Biochemist: The target is a DUF1801 domain-containing protein from bacteria, and the sequence shown may be only one domain of it. The binder is a nanobody. What kind of surface does it cover? Here are the two chains.

Target sequence: MALREIILEFDAEISEAWKYRMPFFLFRQKMFCYLWIDRKTRQPYIGIVEGGKLTHPALIRGSRARMKIIRIEPEKDIPIKTIYNVLEMAQRFYQ

Starting binder: QVQLVESGGGLVQAGGSLRLSCAASGFDILLNPVGWYRQAPGKEREFVAAISVLLGLTYYADSVKGRFTISRDNAKNTVYLQMNSLKPEDTAVYYCAVADGDYDNITDEYDYWGQGTQVTVSS

The two are predicted to dock like this:
């Protein structure tokens, strides 16, 4: 719930949808980011669709070919400033 | 090894209610979202509702908002779809589905589907 609100509050042009079997967010009707869970760690994460084009300490590629994620630690405060910094960087690839 | 079994369908008059169940085995419904879909004869399968338990999110198709409620029972590893104020256009086979969500595969294809339960709403 908190992650959803944080993403929606980032920019008025973000919309929420159930797409691709996931809680998904579009920026200007294009795939922007999504919410998912790592099954092994049970940590929620934010998937950044254009993450492969970005370099940031909070972005983790893992075994992904194209996307990167921001992991959210359930016992700590949500790193809103870090999330917004990454979203601002990703936003630049959208018209 | 993953199985999804829907139950609770049947024949009901318009305005009535039914509660569908999706019981999962070989899969923990807490980890990945569970979606409900329906398919009427001659039509494409359409989205009805979804729940992500761990993320605390629910979603509904516009055609069912305010009438259907999705919920879960963790102890039974089961998701429920409460369907109220049923209409003849709700007549369909109802399916639950899950995706294996350990990677960032952006697709509309689900990994597991139940066999479905028939809901028939008479006018």
């Amino acid at each position: 719930m908190a992650l959803r609100e944080i993403i929606l509050e980032f920019d008025a042009e973000i919309s929420e949808a159930w797409k691709y079997r996931m809680p998904f967010f579009l920026f200007r009707q294009k795939m922007f980011c999504y919410l998912w869970i790592d099954r092994k760690t049970r940590q929620p994460y934010i998937g950044i669709v254009e993450g492969g084009k970005l370099t940031h300490p909070a972005l983790i590629r893992g075994s992904r070919a194209r996307m990167k994620i921001i992991r959210i630690e359930p016992e700590k405060d949500i790193p809103i400033k870090t999330i917004y910094n990454v979203l601002e960087m990703a936003q630049r690839f959208y018209q | 090894q993953v199985q999804l079994v829907e139950s609770g369908g049947g024949l009901v008059q318009a305005g009535g209610s039914l509660r569908l169940s999706c019981a999962a085995s070989g899969f923990d419904i807490l980890l990945n979202p569970v979606g409900w879909y329906r398919q009427a004869p001659g039509k494409e399968r359409e989205f009805v509702a979804a729940i992500s338990v761990l993320l605390g999110l629910t979603y509904y198709a516009d055609s069912v908002k305010g009438r259907f409620t999705i919920s879960r029972d963790n102890a039974k590893n089961t998701v429920y779809l409460q369907m109220n104020s049923l209409k003849p256009e709700d007549t369909a086979v109802y399916y639950c589905a899950v995706a294996d969500g350990d990677y960032d595969n952006i697709t509309d294809e689900y990994d597991y589907w139940g066999q479905g339960t028939q809901v028939t709403v008479s006018s």

Structural biologist: It covers a face made largely of strands, where greasy and aromatic residues sit among positive charges. The target's W18, P23, W36 and I37 give the middle its hydrophobic character, while its R21, R39, R42 and R64 supply the charge. The binder's CDR1 and CDR2 lie mostly over the hydrophobic part, and CDR3 reaches across to several arginines. Structures and outcomes alike come from computation, and no experiment has checked any of them.

Biochemist: Start with Y59W in CDR2 together with D100A in CDR3. Y59 hydrogen-bonds to the target's E16 and rests against E16, W18 and P23. D100 forms a salt bridge with the target's R39. What happens?

Structural biologist: The variant is predicted to bind more weakly than the starting design, which stays the running best. The model finds no reliable placement for it, so there are no new contacts to read. Losing the acid that faces R39 may contribute, but the two changes can't be separated.

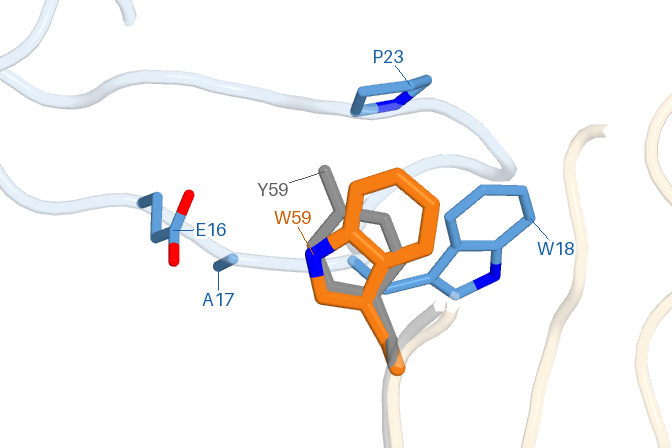
Y59W beside the target's E16, A17, W18 and P23, with the old side chain in gray, the new one in orange and target residues in blue. Here and below, any dashes link polar atoms that lie close in one sampled model; a bond that most other predictions lack is treated as absent in the text.

Biochemist: Next, S52F in CDR2 with V98I at the base of CDR3. Neither old residue has a steady contact with the target.

Structural biologist: This pair is predicted to bind more tightly, and both changes are carried forward. F52 now lies against the target's P23, W36 and I37, while I98 still touches nothing steadily. A large aromatic ring on a hydrophobic patch is a likely reason, though V98I came along with it.

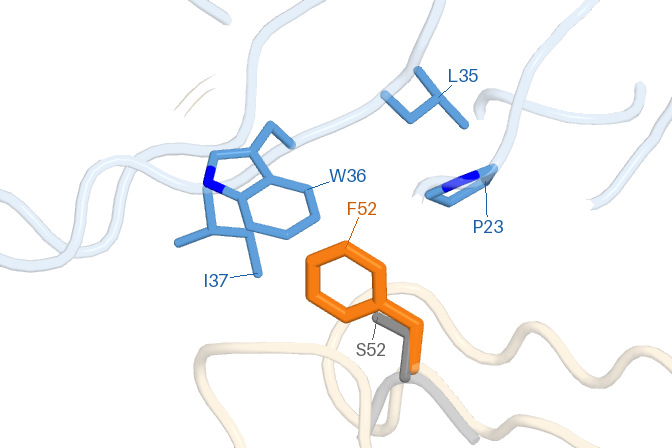
S52F beside the target's P23, L35, W36 and I37.

Biochemist: On that new running best, take Y59Q in CDR2 and Y103I in CDR3. Y59 touches the target's E16, A17, W18 and P23, whereas Y103 only grazes Y34.

Structural biologist: The variant is predicted to bind more weakly, so neither change is kept. I103 actually gains contacts with the target's R21, M22 and W36. Q59, however, keeps only A17 and W18, and the binder's Y37 loses its hydrogen bond to W18. Swapping an aromatic ring for a smaller polar chain at 59 may cost more than I103 brings in, but the pair leaves that open.

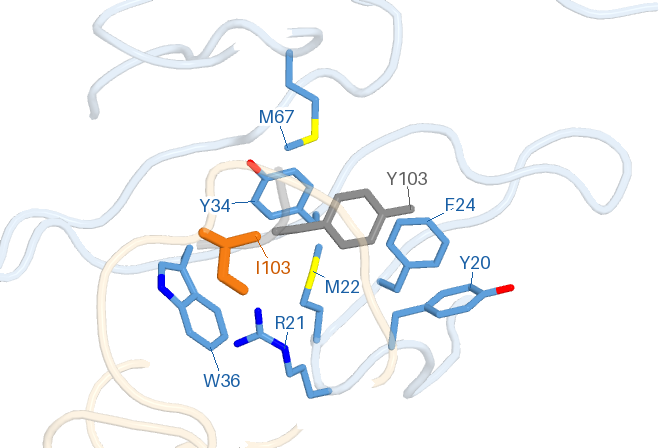
Y103I near the target's Y20, R21, M22, F24, Y34, W36 and M67.

Biochemist: Now a single change in CDR1, L31W. L31 rests against the target's R42, and nearby D28 forms a salt bridge with that same arginine.

Structural biologist: L31W is predicted to bind more tightly and joins the running best. W31 reaches the target's I37 and R39 as well as R42. The D28 salt bridge disappears, yet the prediction still improves. The broader aromatic surface probably makes up for it, since it can cover both a greasy residue and the flat parts of arginines.

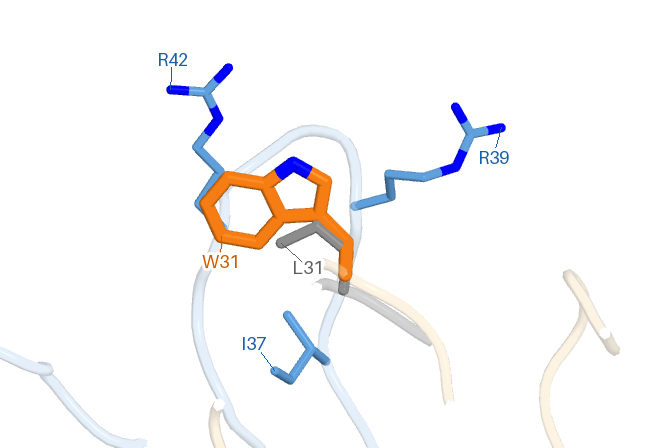
L31W beside the target's I37, R39 and R42.

Biochemist: What about P33I in CDR1 with D104V in CDR3? P33 sits against the target's W18 and W36. D104 touches R64, and its side chain hydrogen-bonds to the backbone of the target's A65 and R66.

Structural biologist: This one is predicted to bind much more weakly, and the running best stands. No trustworthy pose emerges, so the new contacts are unknown. Valine can't make the hydrogen bonds that aspartate makes, which may matter, but P33I could be just as much to blame.

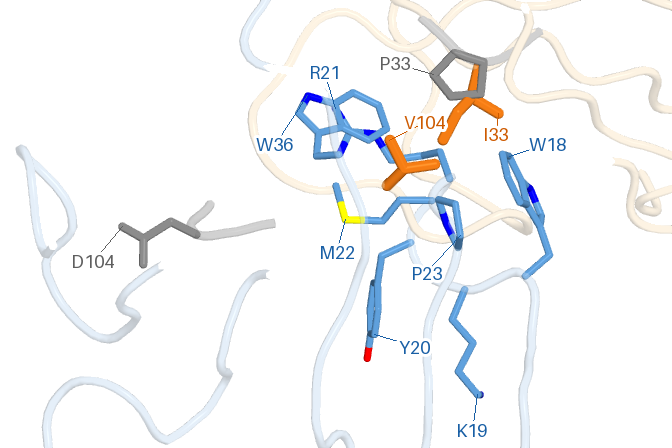
P33I and D104V, with the variant laid onto the earlier design's pose, near the target's W18, K19, Y20, R21, M22, P23 and W36.

Biochemist: Consider Y59L in CDR2 with D102E in CDR3. Y59 covers the target's A17, W18 and P23, and D102 rests against W36 and Y45.

Structural biologist: Again the variant is predicted to bind much more weakly, and both changes are dropped. E102 does gain a salt bridge with the target's R64, but L59 keeps only W18. Loss of the aromatic side chain at 59 is a plausible cause, though the trial doesn't isolate it.

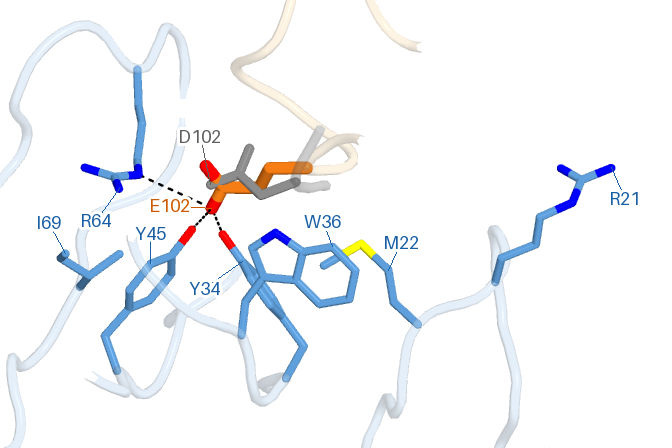
D102E near the target's R21, M22, Y34, W36, Y45, R64 and I69.

Biochemist: Then L54M in CDR2 with I106K in CDR3. L54 rests on the target's I37, and I106 on Y20.

Structural biologist: Together they are predicted to bind more tightly, and both become part of the running best. The direct contacts don't explain it: M54 only brushes I37, and K106 touches nothing steadily. The binder's D102 does pick up a contact with the target's Y34. Perhaps position 106 faces enough water to suit a charged side chain, but that is a guess.

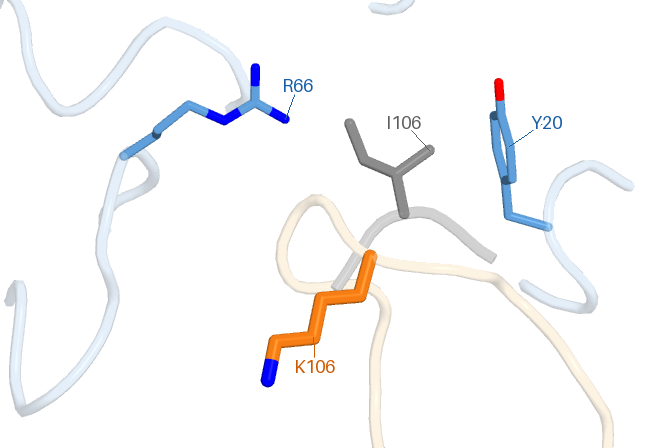
I106K near the target's Y20 and R66.

Biochemist: Three changes at once: L57P in CDR2, with N105S and Y110F in CDR3. L57 touches the target's R4 and P23. N105 has no steady contact. Y110 hydrogen-bonds to W18 and rests against R21.

Structural biologist: The trio is predicted to bind much more weakly, so all three are rejected. P57 keeps R4 but loses P23, S105 barely reaches R21, and F110 stays on R21 without the hydrogen bond to W18. Phenylalanine has no hydroxyl to make that bond. CDR2 also shifts its contacts, with L55 losing L35 and I37, so the blame can't be assigned to one change.

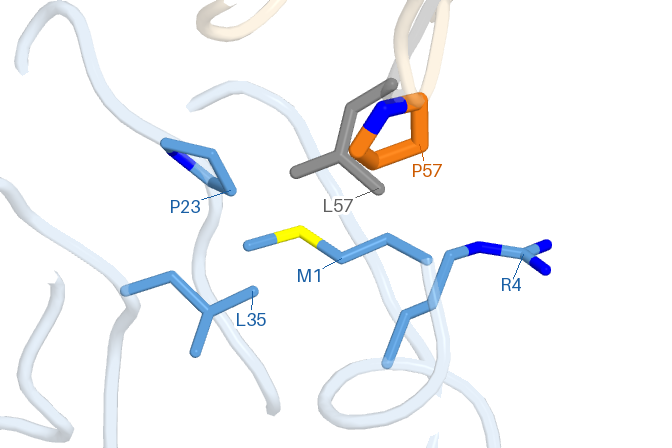
L57P near the target's M1, R4, P23 and L35.

Biochemist: Back to CDR1 with W31Q alone. W31 now covers the target's I37 and R42.

Structural biologist: W31Q is predicted to bind much more weakly, and W31 stays. Q31 keeps R42, and its side chain hydrogen-bonds to the backbone of the target's R39, but it loses I37. M54 takes up contact with I37, without rescuing the prediction. One new hydrogen bond seems a poor exchange for a large aromatic surface.

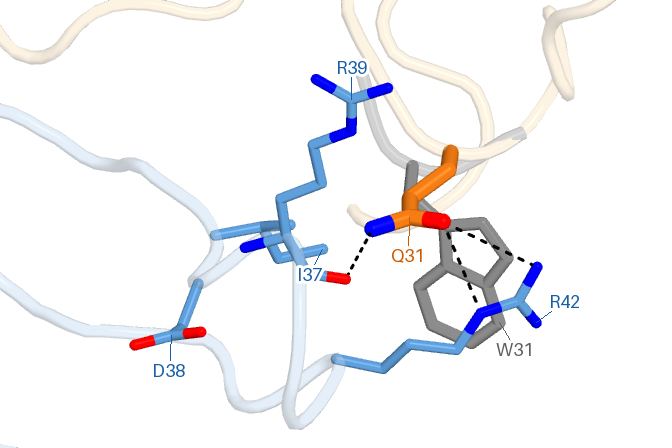
W31Q near the target's I37, D38, R39 and R42.

Biochemist: And D102S alone, in CDR3? D102 forms a salt bridge with the target's R64, hydrogen-bonds to Y34 and Y45, and also rests against W36.

Structural biologist: On this background it is predicted to bind more weakly, so D102 remains. S102 keeps W36 and the hydrogen bond to Y45 but has no charge to offer R64. That loss is the likely reason. The backbone hydrogen bonds from G101 and E109 to the target's R21 go too, so the effect spreads through the loop.

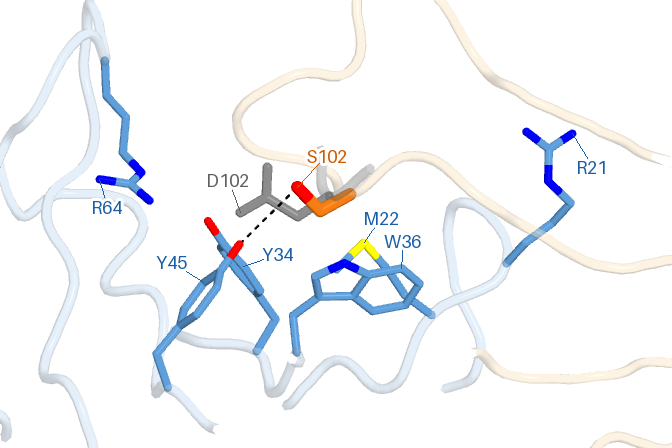
D102S near the target's R21, M22, Y34, W36, Y45 and R64.

Biochemist: E109G, also in CDR3 and also alone: E109 hydrogen-bonds to the target's R21 through its backbone.

Structural biologist: Predicted affinity is essentially unchanged, and the running best keeps E109. G109 makes the same backbone hydrogen bond, although D108 loses its contact with the target's Y20. Since the bond never relied on the glutamate side chain, removing that side chain plausibly costs little.

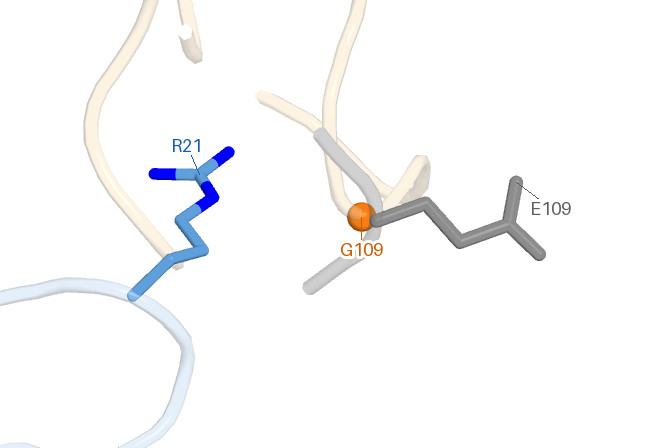
E109G beside the target's R21.

Biochemist: F52R in CDR2 is another single change. F52 rests against the target's P23, W36 and I37.

Structural biologist: It is predicted to bind much more weakly, and F52 is retained. The model no longer settles on a dependable pose. A positive charge placed on a hydrophobic patch, in a target already rich in arginine, is an unpromising match.

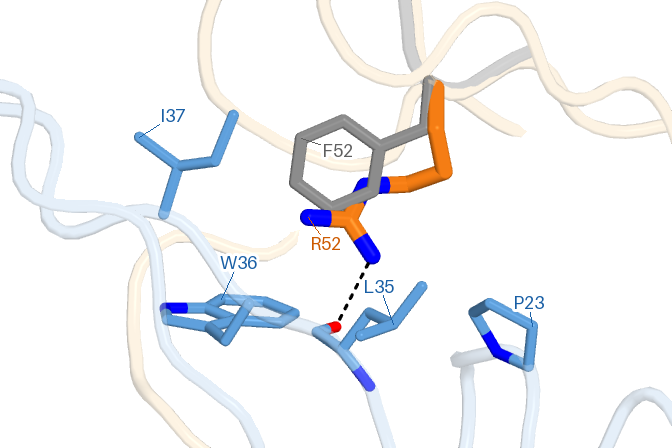
F52R near the target's P23, L35, W36 and I37.

Biochemist: Try L55I in CDR2 with D102E in CDR3. L55 touches the target's L35, W36 and I37. D102 still holds R64, Y34 and Y45.

Structural biologist: The pair is predicted to bind more weakly, and neither change is adopted. The contacts don't say why. I55 keeps all its neighbors, while E102 keeps the salt bridge and both hydrogen bonds and even adds M22. Glutamate's extra length may fit less well here, but L55I could be responsible instead.

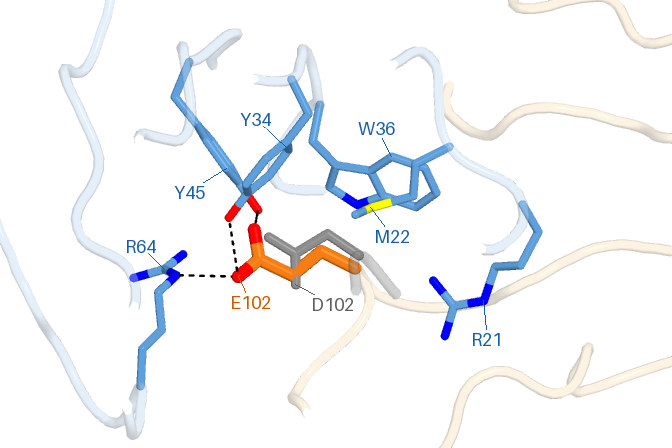
D102E near the target's R21, M22, Y34, W36, Y45 and R64.

Biochemist: Another trio: F52L and L57A in CDR2, with A99S in CDR3. F52 covers the target's P23, W36 and I37, L57 covers R4 and P23, and A99 rests against R21.

Structural biologist: This variant is predicted to bind much more weakly, and the running best is unchanged. It has no reliable pose. Two of the changes shrink side chains that cover hydrophobic residues, which probably hurts, but their shares can't be split.

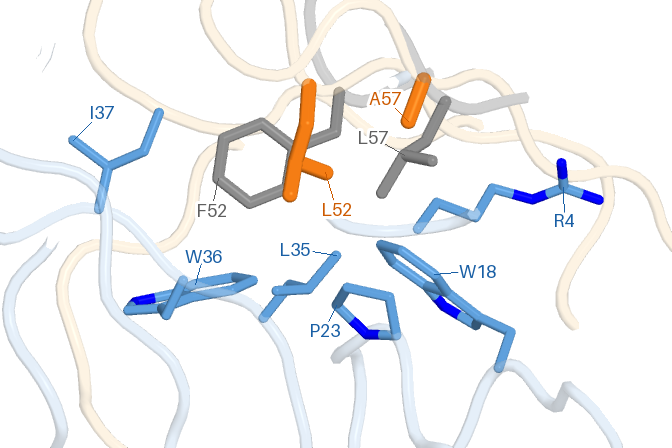
F52L and L57A near the target's R4, W18, P23, L35, W36 and I37.

Biochemist: Now W31F in CDR1 with A99G and D102S in CDR3. W31 touches the target's I37 and R42, A99 rests against R21, and D102 binds R64, Y34 and Y45.

Structural biologist: This combination is predicted to bind more tightly, and all three changes are carried forward, including D102S, which was unfavorable alone. F31 keeps R42, and M54 covers I37. S102 has no steady contact, but in the new pose D104 makes the salt bridge with R64 and hydrogen-bonds to Y34 and Y45. Another acid filling D102's role is a likely reason that serine is now tolerated. Glycine at 99 may give the loop freedom to adjust, though nothing isolates it.

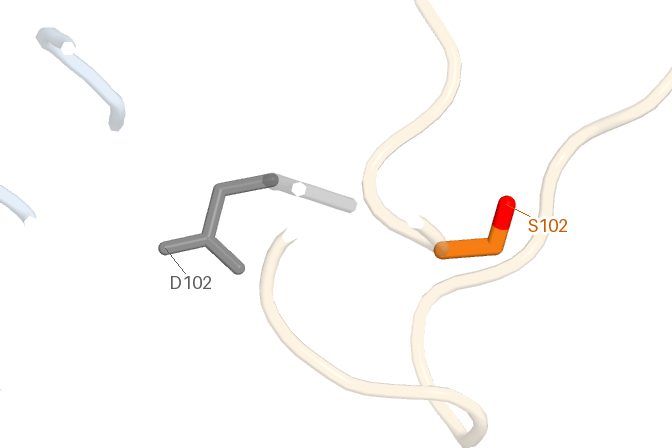
D102S, with the old binder laid onto the new pose and no target residue close enough to be drawn.

Biochemist: With that as the running best, take P33W in CDR1 and A50V in CDR2. P33 rests against the target's W18 and W36, and A50 against W18.

Structural biologist: The pair is predicted to bind much more weakly, so P33 and A50 stay. No dependable pose appears. Both replacements are bulkier and may crowd the surface near W18, but they were tried only together.

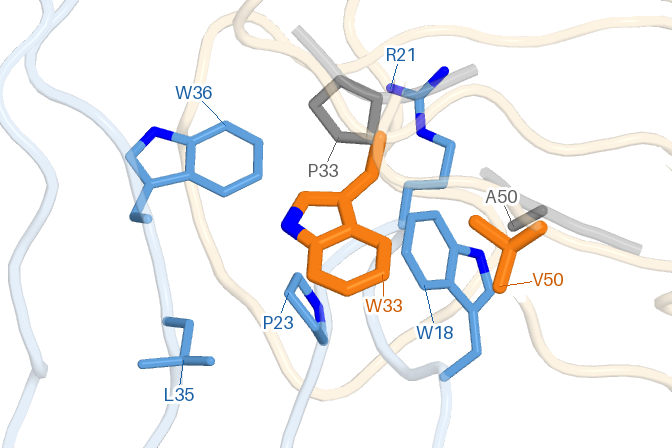
P33W and A50V, with the variant laid onto the earlier design's pose, near the target's W18, R21, P23, L35 and W36.

Biochemist: Y103I returns, this time with D108Y, both in CDR3. Y103 now touches the target's Y20, F24, M31, Y34 and M67. D108 hydrogen-bonds to W36 and forms a salt bridge with R39.

Structural biologist: The result is predicted to bind much more weakly, and both old residues are kept. I103 holds Y20 and F24 and gains M22, but loses M31, Y34 and M67. Y108 has no steady contact. Giving up the negative charge facing R39 is a likely part of the loss, alongside the smaller side chain at 103.

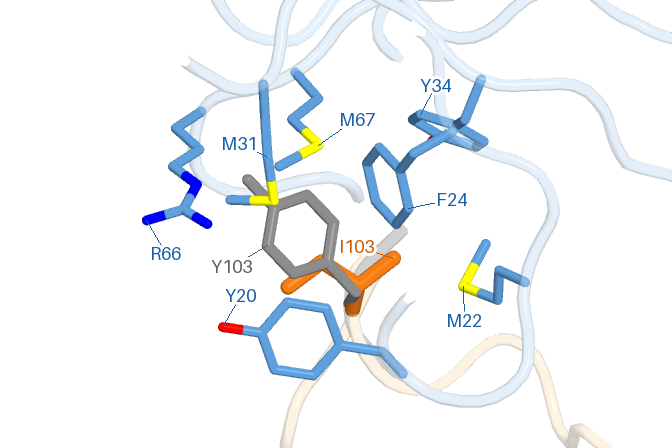
Y103I near the target's Y20, M22, F24, M31, Y34, R66 and M67.

Biochemist: Then Y59F in CDR2 with I98Y and N105Q in CDR3. Y59 covers the target's E16, A17, W18 and P23. I98 barely meets R21 and R39. N105 hydrogen-bonds to S63 and touches R64.

Structural biologist: Here too the variant is predicted to bind much more weakly, so none of the three is kept. F59 retains every neighbor, Y98 finds no steady contact, and Q105 only skims R64 without the bond to S63. D100 also loses its salt bridge with the target's R21. Fewer polar contacts in CDR3 may explain part of the drop, but not which change causes it.

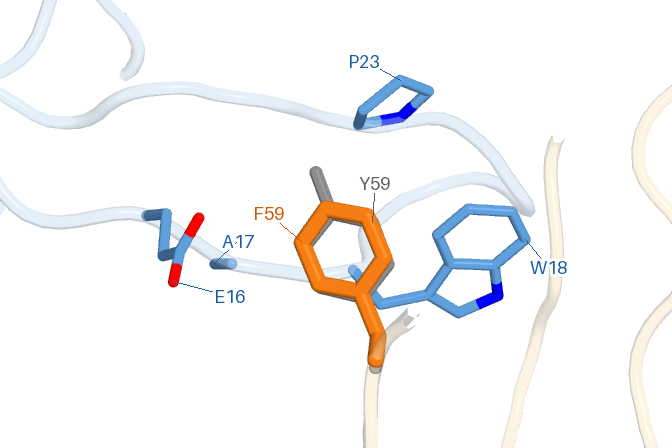
Y59F beside the target's E16, A17, W18 and P23.

Biochemist: So which design finishes as the overall best?

Structural biologist: The one carrying L31F, S52F, L54M, V98I, A99G, D102S and I106K relative to the start. It is predicted to bind much more tightly than the starting design, with a confidently modelled interface.

Final binder: QVQLVESGGGLVQAGGSLRLSCAASGFDILFNPVGWYRQAPGKEREFVAAIFVMLGLTYYADSVKGRFTISRDNAKNTVYLQMNSLKPEDTAVYYCAIGDGSYDNKTDEYDYWGQGTQVTVSS

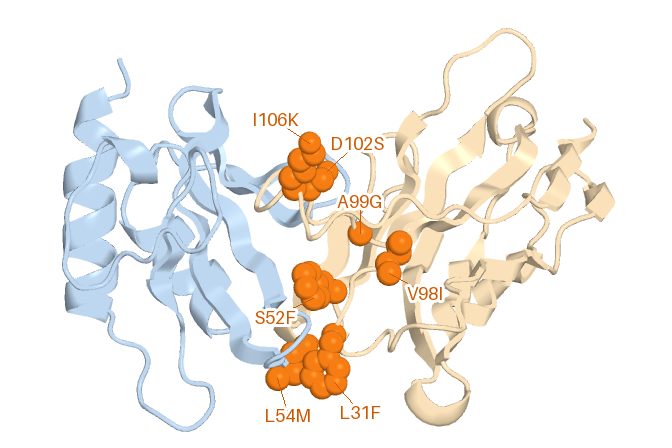
The whole final complex, with the target in pale blue, the binder in pale orange and the side chains that differ from the start as orange spheres.

Biochemist: What does this target want from a binder?

Structural biologist: The predictions favor hydrophobic cover in CDR1 and CDR2, and well-placed acids in CDR3. At 52, phenylalanine suits the target's P23, W36 and I37, and arginine is the clearest thing to avoid. At 31, an aromatic side chain looks best: tryptophan beats leucine and glutamine, and phenylalanine works in the final combination. Y59 is worth keeping, since every variant that replaces it is predicted to be weaker, though always with another change present. The same caution applies to keeping P33 and A50 compact, L57 greasy and Y103 aromatic.

Biochemist: And the charges?

Structural biologist: In the final design, D100 pairs with the target's R21, D104 with R64 and D108 with R39. The predictions favor keeping those acids, although each was replaced only alongside other changes. Position 102 depends on its surroundings: serine hurts while D102 holds R64, but is accepted when D104 does that job. N105 is best left alone, with the same doubt about combined changes. Position 109 looks free to vary, because its contact comes from the backbone, and lysine is tolerated at 106, away from steady contacts. The broad advice is to cover the target's hydrophobic patch with large side chains where they fit, answer its arginines with acids, and avoid putting positive charge on the patch itself.